Changes to an antibody Fv against a LexA repressor DNA-binding domain-containing protein

The target was the LexA repressor DNA-binding domain-containing protein of Clostridium symbiosum: MKTKETVKQVIVDYIQEYDYAPSIREIADIAYCAQSTAHQYVRELLRSGELETSHPGMPRALRLPERRYRIDSRALKEVIVGLAGCDGEDDYARGWDDAFEAIMRAMDKMRI

The starting Fv, with heavy chain (HC) and light chain (LC) each numbered sequentially, was: VH: DVQLQESGPGLVKPSQSLSLTCTVTGYSISSGGAWNWIRQFPGNELEWMGYILSDGTTVYNPSLKSRISITRDTSKNQFFLQLNPVTTEDTATYYCARLELPSRIFAYWGQGTLVTVSA VL: DIKMTQSPSLMSASPGEKVTMTCSASSSADYSYWYQQKPRSSPKPWIYLTSNLASGVPARFSGSGSGTSYSLTISSMEAEDAATYYCQQNGPNGPTFGAGTKLEIK

Predicted structure:
Amino acid sequence: MKTKETVKQVIVDYIQEYDYAPSIREIADIAYCAQSTAHQYVRELLRSGELETSHPGMPRALRLPERRYRIDSRALKEVIVGLAGCDGEDDYARGWDDAFEAIMRAMDKMRI
Amino acid sequence: DVQLQESGPGLVKPSQSLSLTCTVTGYSISSGGAWNWIRQFPGNELEWMGYILSDGTTVYNPSLKSRISITRDTSKNQFFLQLNPVTTEDTATYYCARLELPSRIFAYWGQGTLVTVSA
Amino acid sequence: DIKMTQSPSLMSASPGEKVTMTCSASSSADYSYWYQQKPRSSPKPWIYLTSNLASGVPARFSGSGSGTSYSLTISSMEAEDAATYYCQQNGPNGPTFGAGTKLEIK
């Protein structure tokens, strides 16, 4: 009764709203289908490349295919540096500088 | 916060079409969740009718599949119920509701609108 | 389709009394969901995923169960708890609701 497209859209909406993948049980509960049906359609979507998995067989490992970003990290860092140039010398300006440094460290960890 | 409100005619004749609108504020219907129609009969029995997902994909109660259509207008942040044809057995209070995906509960309901099907 | 039975259909309780109502189904479900409805109001989410309280629900409420039998319990009845409670379970034909348990204050 439920289509592969319904299962796909449930997965898309779940990931988009909550930033983590649904389990097969959750997919079935939302799409109102049997777990075996949800599992079958997920395998079909993985086979076709409409879904990916970071760890085959693991719960919550599904993800949507995405183009790799080719971020110009120098340009991004220049924008961030411009934001860090807060004019004040109060606690607000110091908070901005601390947030900027945390962002730069996070980008380095993500290899951006 | 998310608010839903039903609107439409309260009286419909048998063999005609029932059409209702749910107006959503505080959340975009194209941003996620499942947007549902649920009705409550005069004996207080609840029946799920169907939902529409953020891209327009629909799932219907099989008992209504030949008669039900759920559509949307994202520019107005509205979704619609059409039930055609109707009989007096379709007299009910009609609710629109949002299903929250992780909790899988109908978390937000409209106030409901009574639709009477009568000659 | 899943056939669901809520028991009892009507019950009364005095303030402070423990209240338990049940929801059983013809086939197994993974979870139950509960809604509270008062006259002239829409149903309100009450318990989700069997045992989790929805936002704003008093801690005296609890949910439990598995398989074909689920329950809602109020540890100590209060006047504001008088309402009709509906259970829900999901299946391949969508969610199915019980007929409700009307709870009155004595």

All structures and effects on binding described here were computed, and none has been tested experimentally.

With LC P95L engineered into CDR-L3, the Fv was predicted to be a far looser partner for the target. The proline had rested against target Tyr32, and the leucine variant could not be placed reliably. Proline both restrains a loop and offers a compact surface to an aromatic ring, so either property may have been missed.

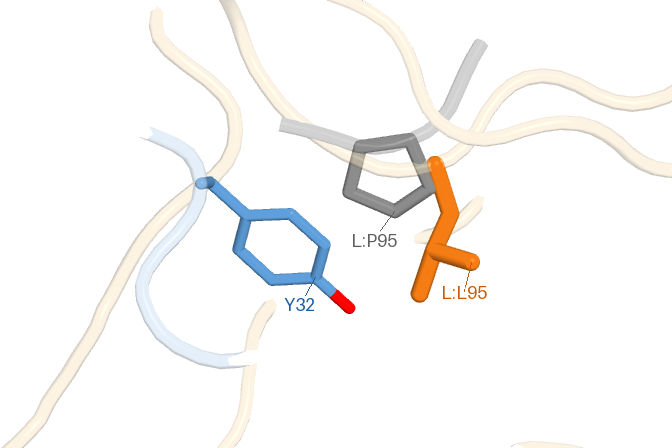
LC P95L beside target Tyr32, with the old side chain gray, the new one orange and target residues blue. The close-ups each come from a single predicted structure, whose polar contacts are dashed; the text follows the consensus of the predictions, so the two can differ.

The complex bearing HC L101I, in CDR-H3, was likely no different in strength from that of the incumbent, still the starting Fv. Isoleucine lay against target Asp13, Tyr14 and Ile30 just as leucine had. Elsewhere, HC Val59 picked up target Thr6, while HC Ser54 lost its backbone hydrogen bond to target Asp13. The patch apparently accepted either isomer, and leucine stayed.

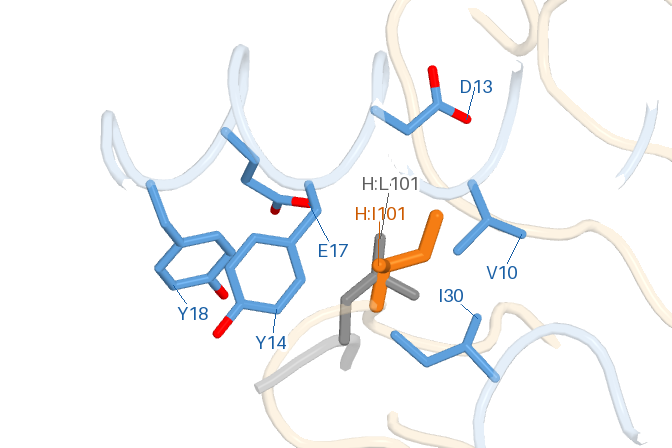
HC L101I among target Asp13, Tyr14 and Ile30.

According to the prediction, HC G33Y+S54N made the Fv much worse at holding the target. Gly33 in CDR-H1 had only grazed target Asp13 and Glu17, whereas Ser54 in CDR-H2 had hydrogen-bonded to target Gln9 and Asp13. No dependable binding mode emerged. Crowding by tyrosine and disruption of the serine's bonds were both plausible, but could not be separated.

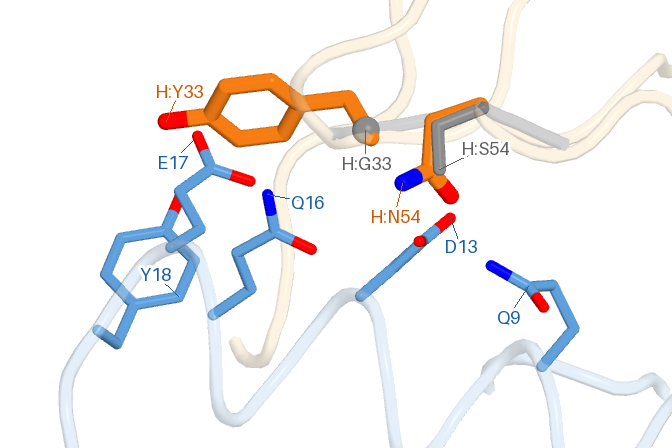
HC G33Y+S54N laid onto the incumbent's pose, near target Gln9, Asp13 and Glu17.

The variant carrying HC S54D alone fell far short of the incumbent in predicted binding, and its position on the target was uncertain. Serine's hydroxyl can donate a hydrogen bond to target Asp13. Aspartate normally cannot, and would probably have set one negative charge against another.

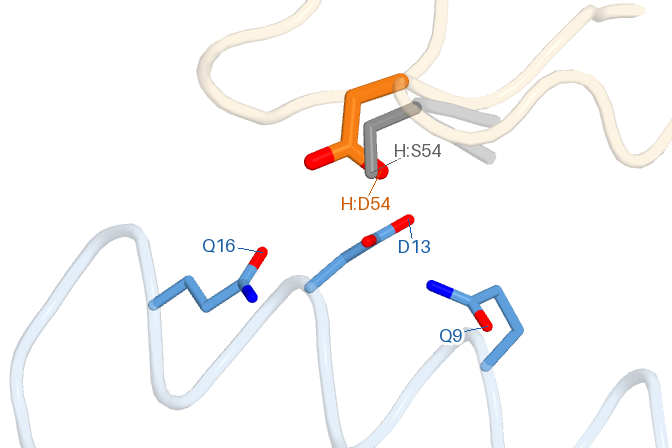
HC S54D with target Gln9, Asp13 and Gln16.

Given HC G33D + LC P95F, the target was expected to find the Fv a much looser partner. With no convincing complex to inspect, the old contacts suggested two liabilities. Aspartate would bring an acid near target Asp13 and Glu17, and phenylalanine would replace the proline lying against target Tyr32 with a much larger ring.

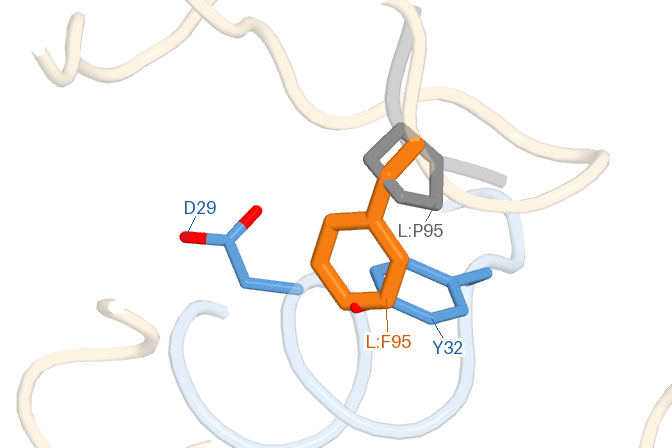
LC P95F superimposed on the incumbent's pose, with target Asp29 and Tyr32.

The modeled complex with LC P92E, in CDR-L3, was tighter than the incumbent's. The proline had made a backbone hydrogen bond to target Lys2, whereas glutamate settled against Cys33 and Ala34 in a target loop. No salt bridge appeared, so the gain may have reflected longer reach or a freer backbone more than charge. This variant became the incumbent.

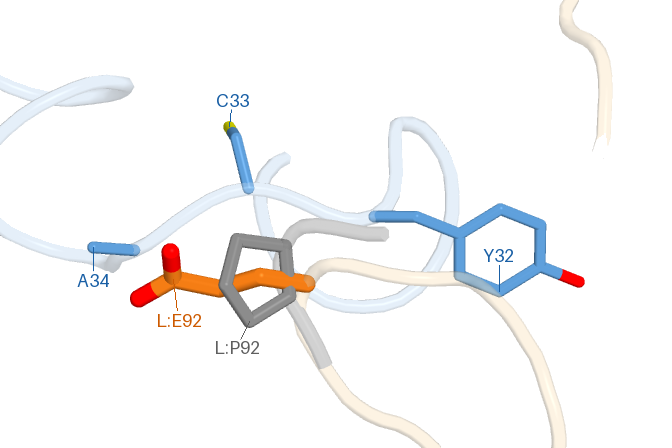
LC P92E alongside target Tyr32, Cys33 and Ala34.

By prediction, HC G33K+L53I left the Fv far less able to hold the target. Leu53 in CDR-H2 had covered target Gln9 and Val10, and the new contacts could not be assigned. Lysine might seem suited to target Asp13 and Glu17, but a glycine site may lack room for it. Isoleucine's branch near the backbone could equally have fitted poorly against the target helix.

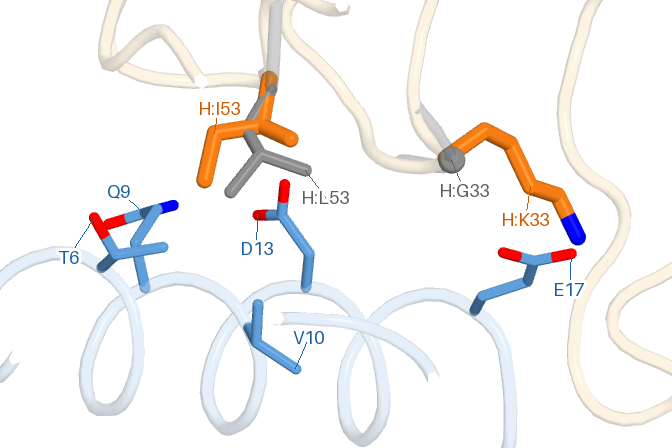
HC G33K+L53I laid onto the incumbent's pose, near target Gln9, Val10, Asp13 and Glu17.

The Fv carrying HC R98K+L101N, both in CDR-H3, roughly matched the incumbent in computed binding. Lysine preserved the salt bridge to target Glu17. Asparagine kept target Tyr14, gave up Asp13 and Ile30 for Tyr18, and moved a backbone hydrogen bond from Glu17 to Tyr18. HC Tyr27 and Leu99 gained contact with target Glu17 and Ile30, respectively, while HC Pro102 lost target Tyr18 and HC Arg104 lost target Ile30. These trades apparently canceled, and neither change was kept.

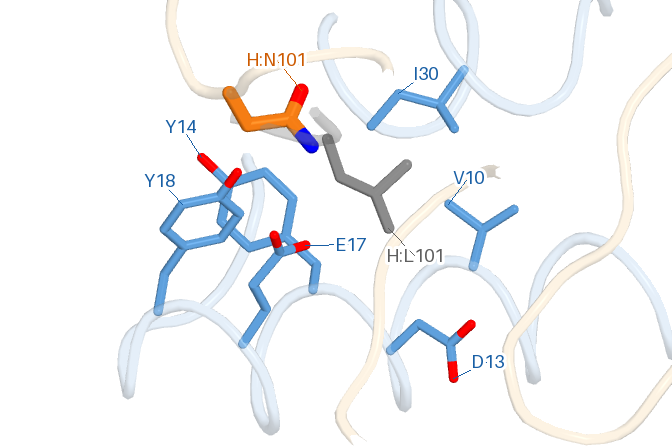
HC L101N among target Asp13, Tyr14, Glu17, Tyr18 and Ile30.

Engineering in HC L101G + LC G94F gave the target a far looser predicted partner, with no settled binding mode. Glycine removed the side chain spanning target Asp13, Tyr14 and Ile30 and may have loosened CDR-H3. Phenylalanine added bulk in CDR-L3, where Gly94 had just brushed target Tyr32. Either could have been responsible.

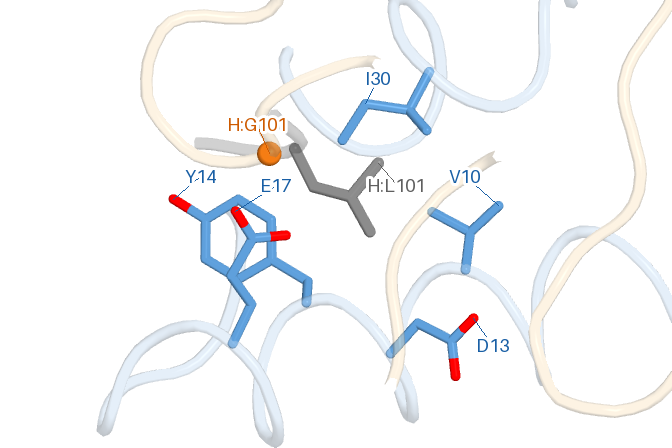
HC L101G overlaid on the incumbent's pose, with target Asp13, Tyr14 and Ile30.

The complex bearing HC L53F was likely much looser than the incumbent's. Leucine had fitted against target Gln9 and Val10, but the phenylalanine variant yielded no trustworthy arrangement. Since both side chains are hydrophobic, the trouble was presumably the size or shape of the ring against the target helix.

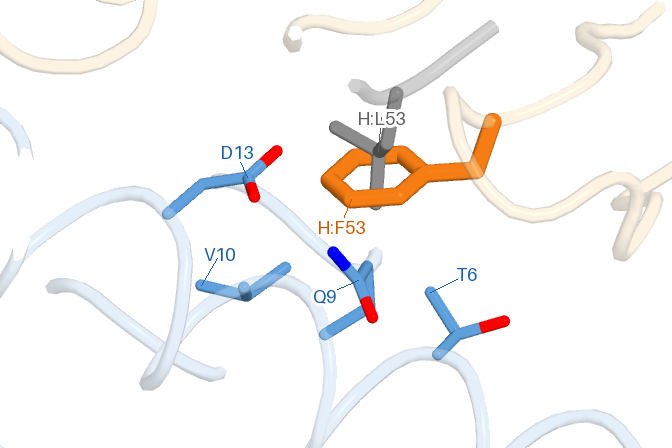
HC L53F facing target Thr6, Gln9, Val10 and Asp13.

The prediction was that HC S31Y + LC G94R made the Fv worse at holding the target. Ser31 in CDR-H1 had scarcely reached target Gln16, while tyrosine lay against it and added a backbone hydrogen bond. Arginine, like the glycine before it, only skimmed target Tyr32. These contacts did not explain the loss.

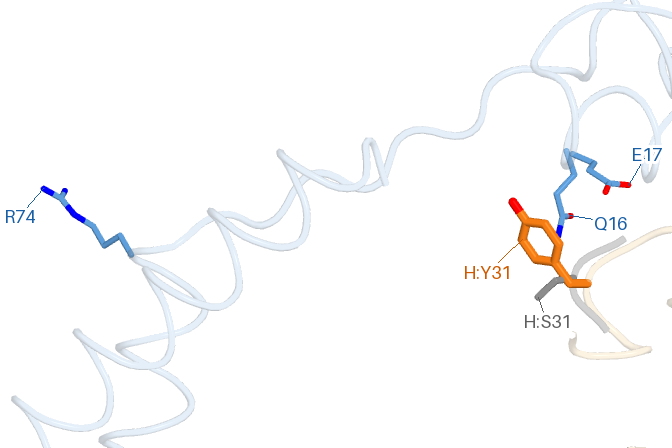
HC S31Y near target Gln16, Glu17 and Arg74.

The variant with HC Y51N, in CDR-H2, greatly underperformed the incumbent in modeled binding. The tyrosine had hydrogen-bonded to the backbone of target Ile30 and leaned on target Tyr32. The variant's placement was unresolved, but asparagine was probably too short to do both jobs.

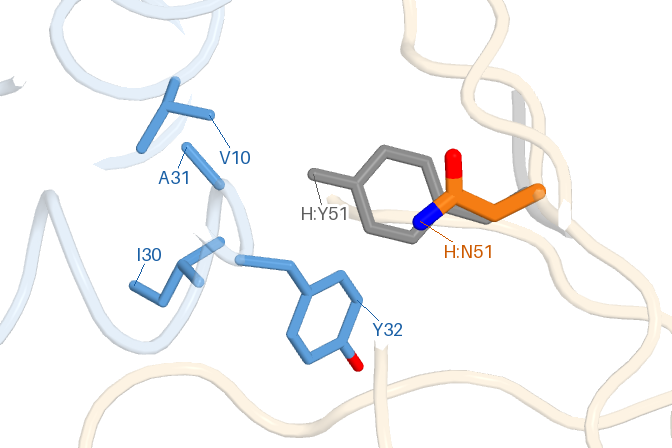
HC Y51N with target Ile30, Ala31 and Tyr32.

With HC Y51F+L101I built in, the Fv was expected to be a far looser partner, and it found no well-defined position. Phenylalanine retained the ring that had met target Tyr32 but lacked a hydroxyl to offer the backbone of target Ile30. Because L101I alone had been neutral, suspicion fell on that hydroxyl, although the earlier comparison predated LC P92E.

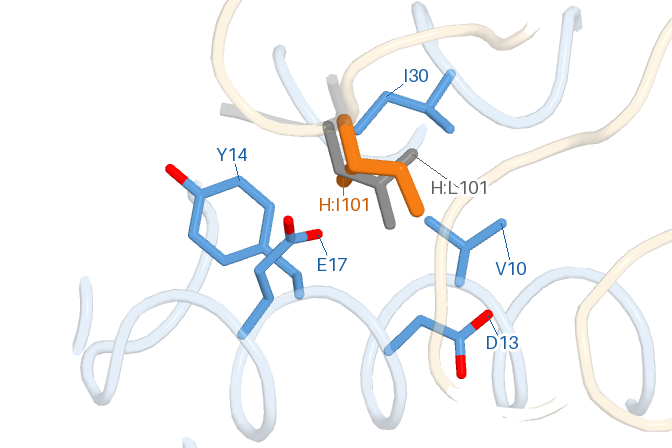
HC L101I beside target Val10, Asp13, Tyr14 and Ile30.

The complex formed with LC P95M was computed to be much looser than the incumbent's, and its geometry remained unclear. Even flexible methionine did not stand in for proline against target Tyr32. Together with the leucine and phenylalanine variants, this suggested a need for proline's compact shape or its restraint on CDR-L3.

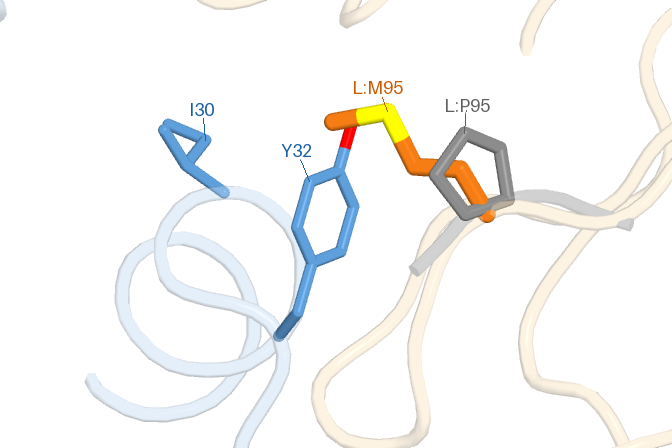
LC P95M laid onto the incumbent's pose, beside target Ile30 and Tyr32.

According to the prediction, HC T58N + LC Y31W made the Fv better at holding the target. In CDR-L1, tyrosine had contacted target Arg25, and the broader tryptophan extended along that helix to Glu26 and Asp29 as well. LC Asn90 also gained contact with target Asp29. HC position 58, in CDR-H2, remained at the fringe of target Thr6. The contacts pointed toward the tryptophan, but neither change was tried alone, and both passed into the new incumbent.

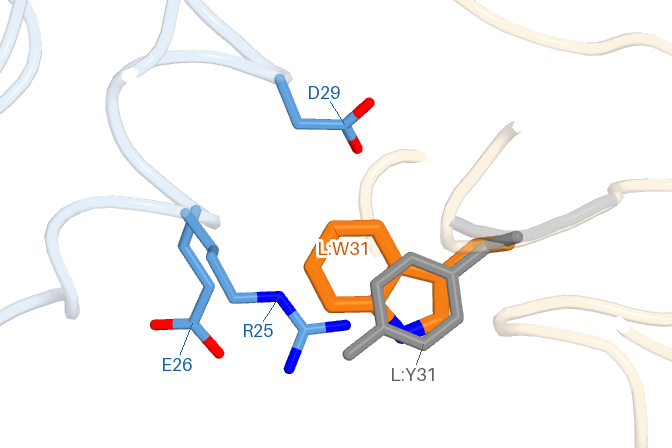
LC Y31W against target Arg25, Glu26 and Asp29.

The Fv carrying HC P102K, in CDR-H3, outperformed the incumbent in predicted binding and replaced it. Proline had touched target Tyr14, Glu17 and Tyr18, whereas lysine concentrated on Tyr18, with packing and a backbone hydrogen bond. HC Glu100 no longer sat near the like-charged target Glu17, though HC Leu101 lost its backbone bond to that residue. A favorable resettling of the loop therefore seemed plausible. Farther off, HC Thr57 met target Gln9, LC Trp31 exchanged packing for a hydrogen bond with target Asp29, and LC Asp30 came close to that same acid.

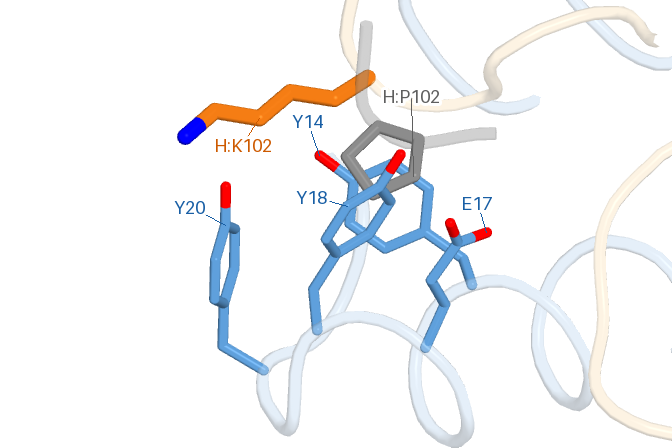
HC P102K with target Tyr14, Glu17, Tyr18 and Tyr20.

The best design overall combined HC T58N+P102K with LC Y31W+P92E. It was predicted to bind far better than the starting Fv, with moderate confidence in the modeled interface.

Its sequence was: VH: DVQLQESGPGLVKPSQSLSLTCTVTGYSISSGGAWNWIRQFPGNELEWMGYILSDGTNVYNPSLKSRISITRDTSKNQFFLQLNPVTTEDTATYYCARLELKSRIFAYWGQGTLVTVSA VL: DIKMTQSPSLMSASPGEKVTMTCSASSSADWSYWYQQKPRSSPKPWIYLTSNLASGVPARFSGSGSGTSYSLTISSMEAEDAATYYCQQNGENGPTFGAGTKLEIK

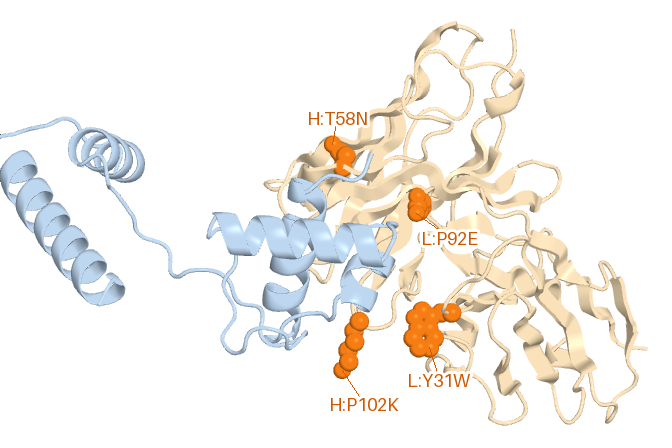
The whole final complex, with the target pale blue, the Fv pale orange and side chains that differ from the start as orange spheres.

The predictions favored a binder that surrounded target Tyr32 with HC Trp48 and Tyr51 and LC Asn90 and Pro95, with the HC tyrosine also bonding to the backbone of target Ile30. Along target Gln9, Val10 and Asp13, they favored leucine at HC 53 and a small hydrogen-bond donor, serine, at HC 54. HC 101 was more forgiving, accepting isoleucine, or asparagine alongside R98K. Complementary charges persisted, with a basic residue at HC 98 for target Glu17, HC Arg104 for target Glu26 and Asp29, and LC Asp30 for target Arg25, although HC 104 and LC 30 were never varied.

The predicted gains came around this core. They involved glutamate at LC 92, which ended up against target Cys33 with the backbone bond to target Lys2 restored, lysine at HC 102 against target Tyr18, and a broad tryptophan at LC 31 by target Arg25 and Asp29, introduced with HC Asn58. The predictions argued against replacing LC Pro95 or HC Tyr51, putting a ring at HC 53, or placing an acid at HC 54. Every variant that enlarged HC Gly33 or LC Gly94 also fared worse, but always with a second change, so the case for keeping those glycines was less certain.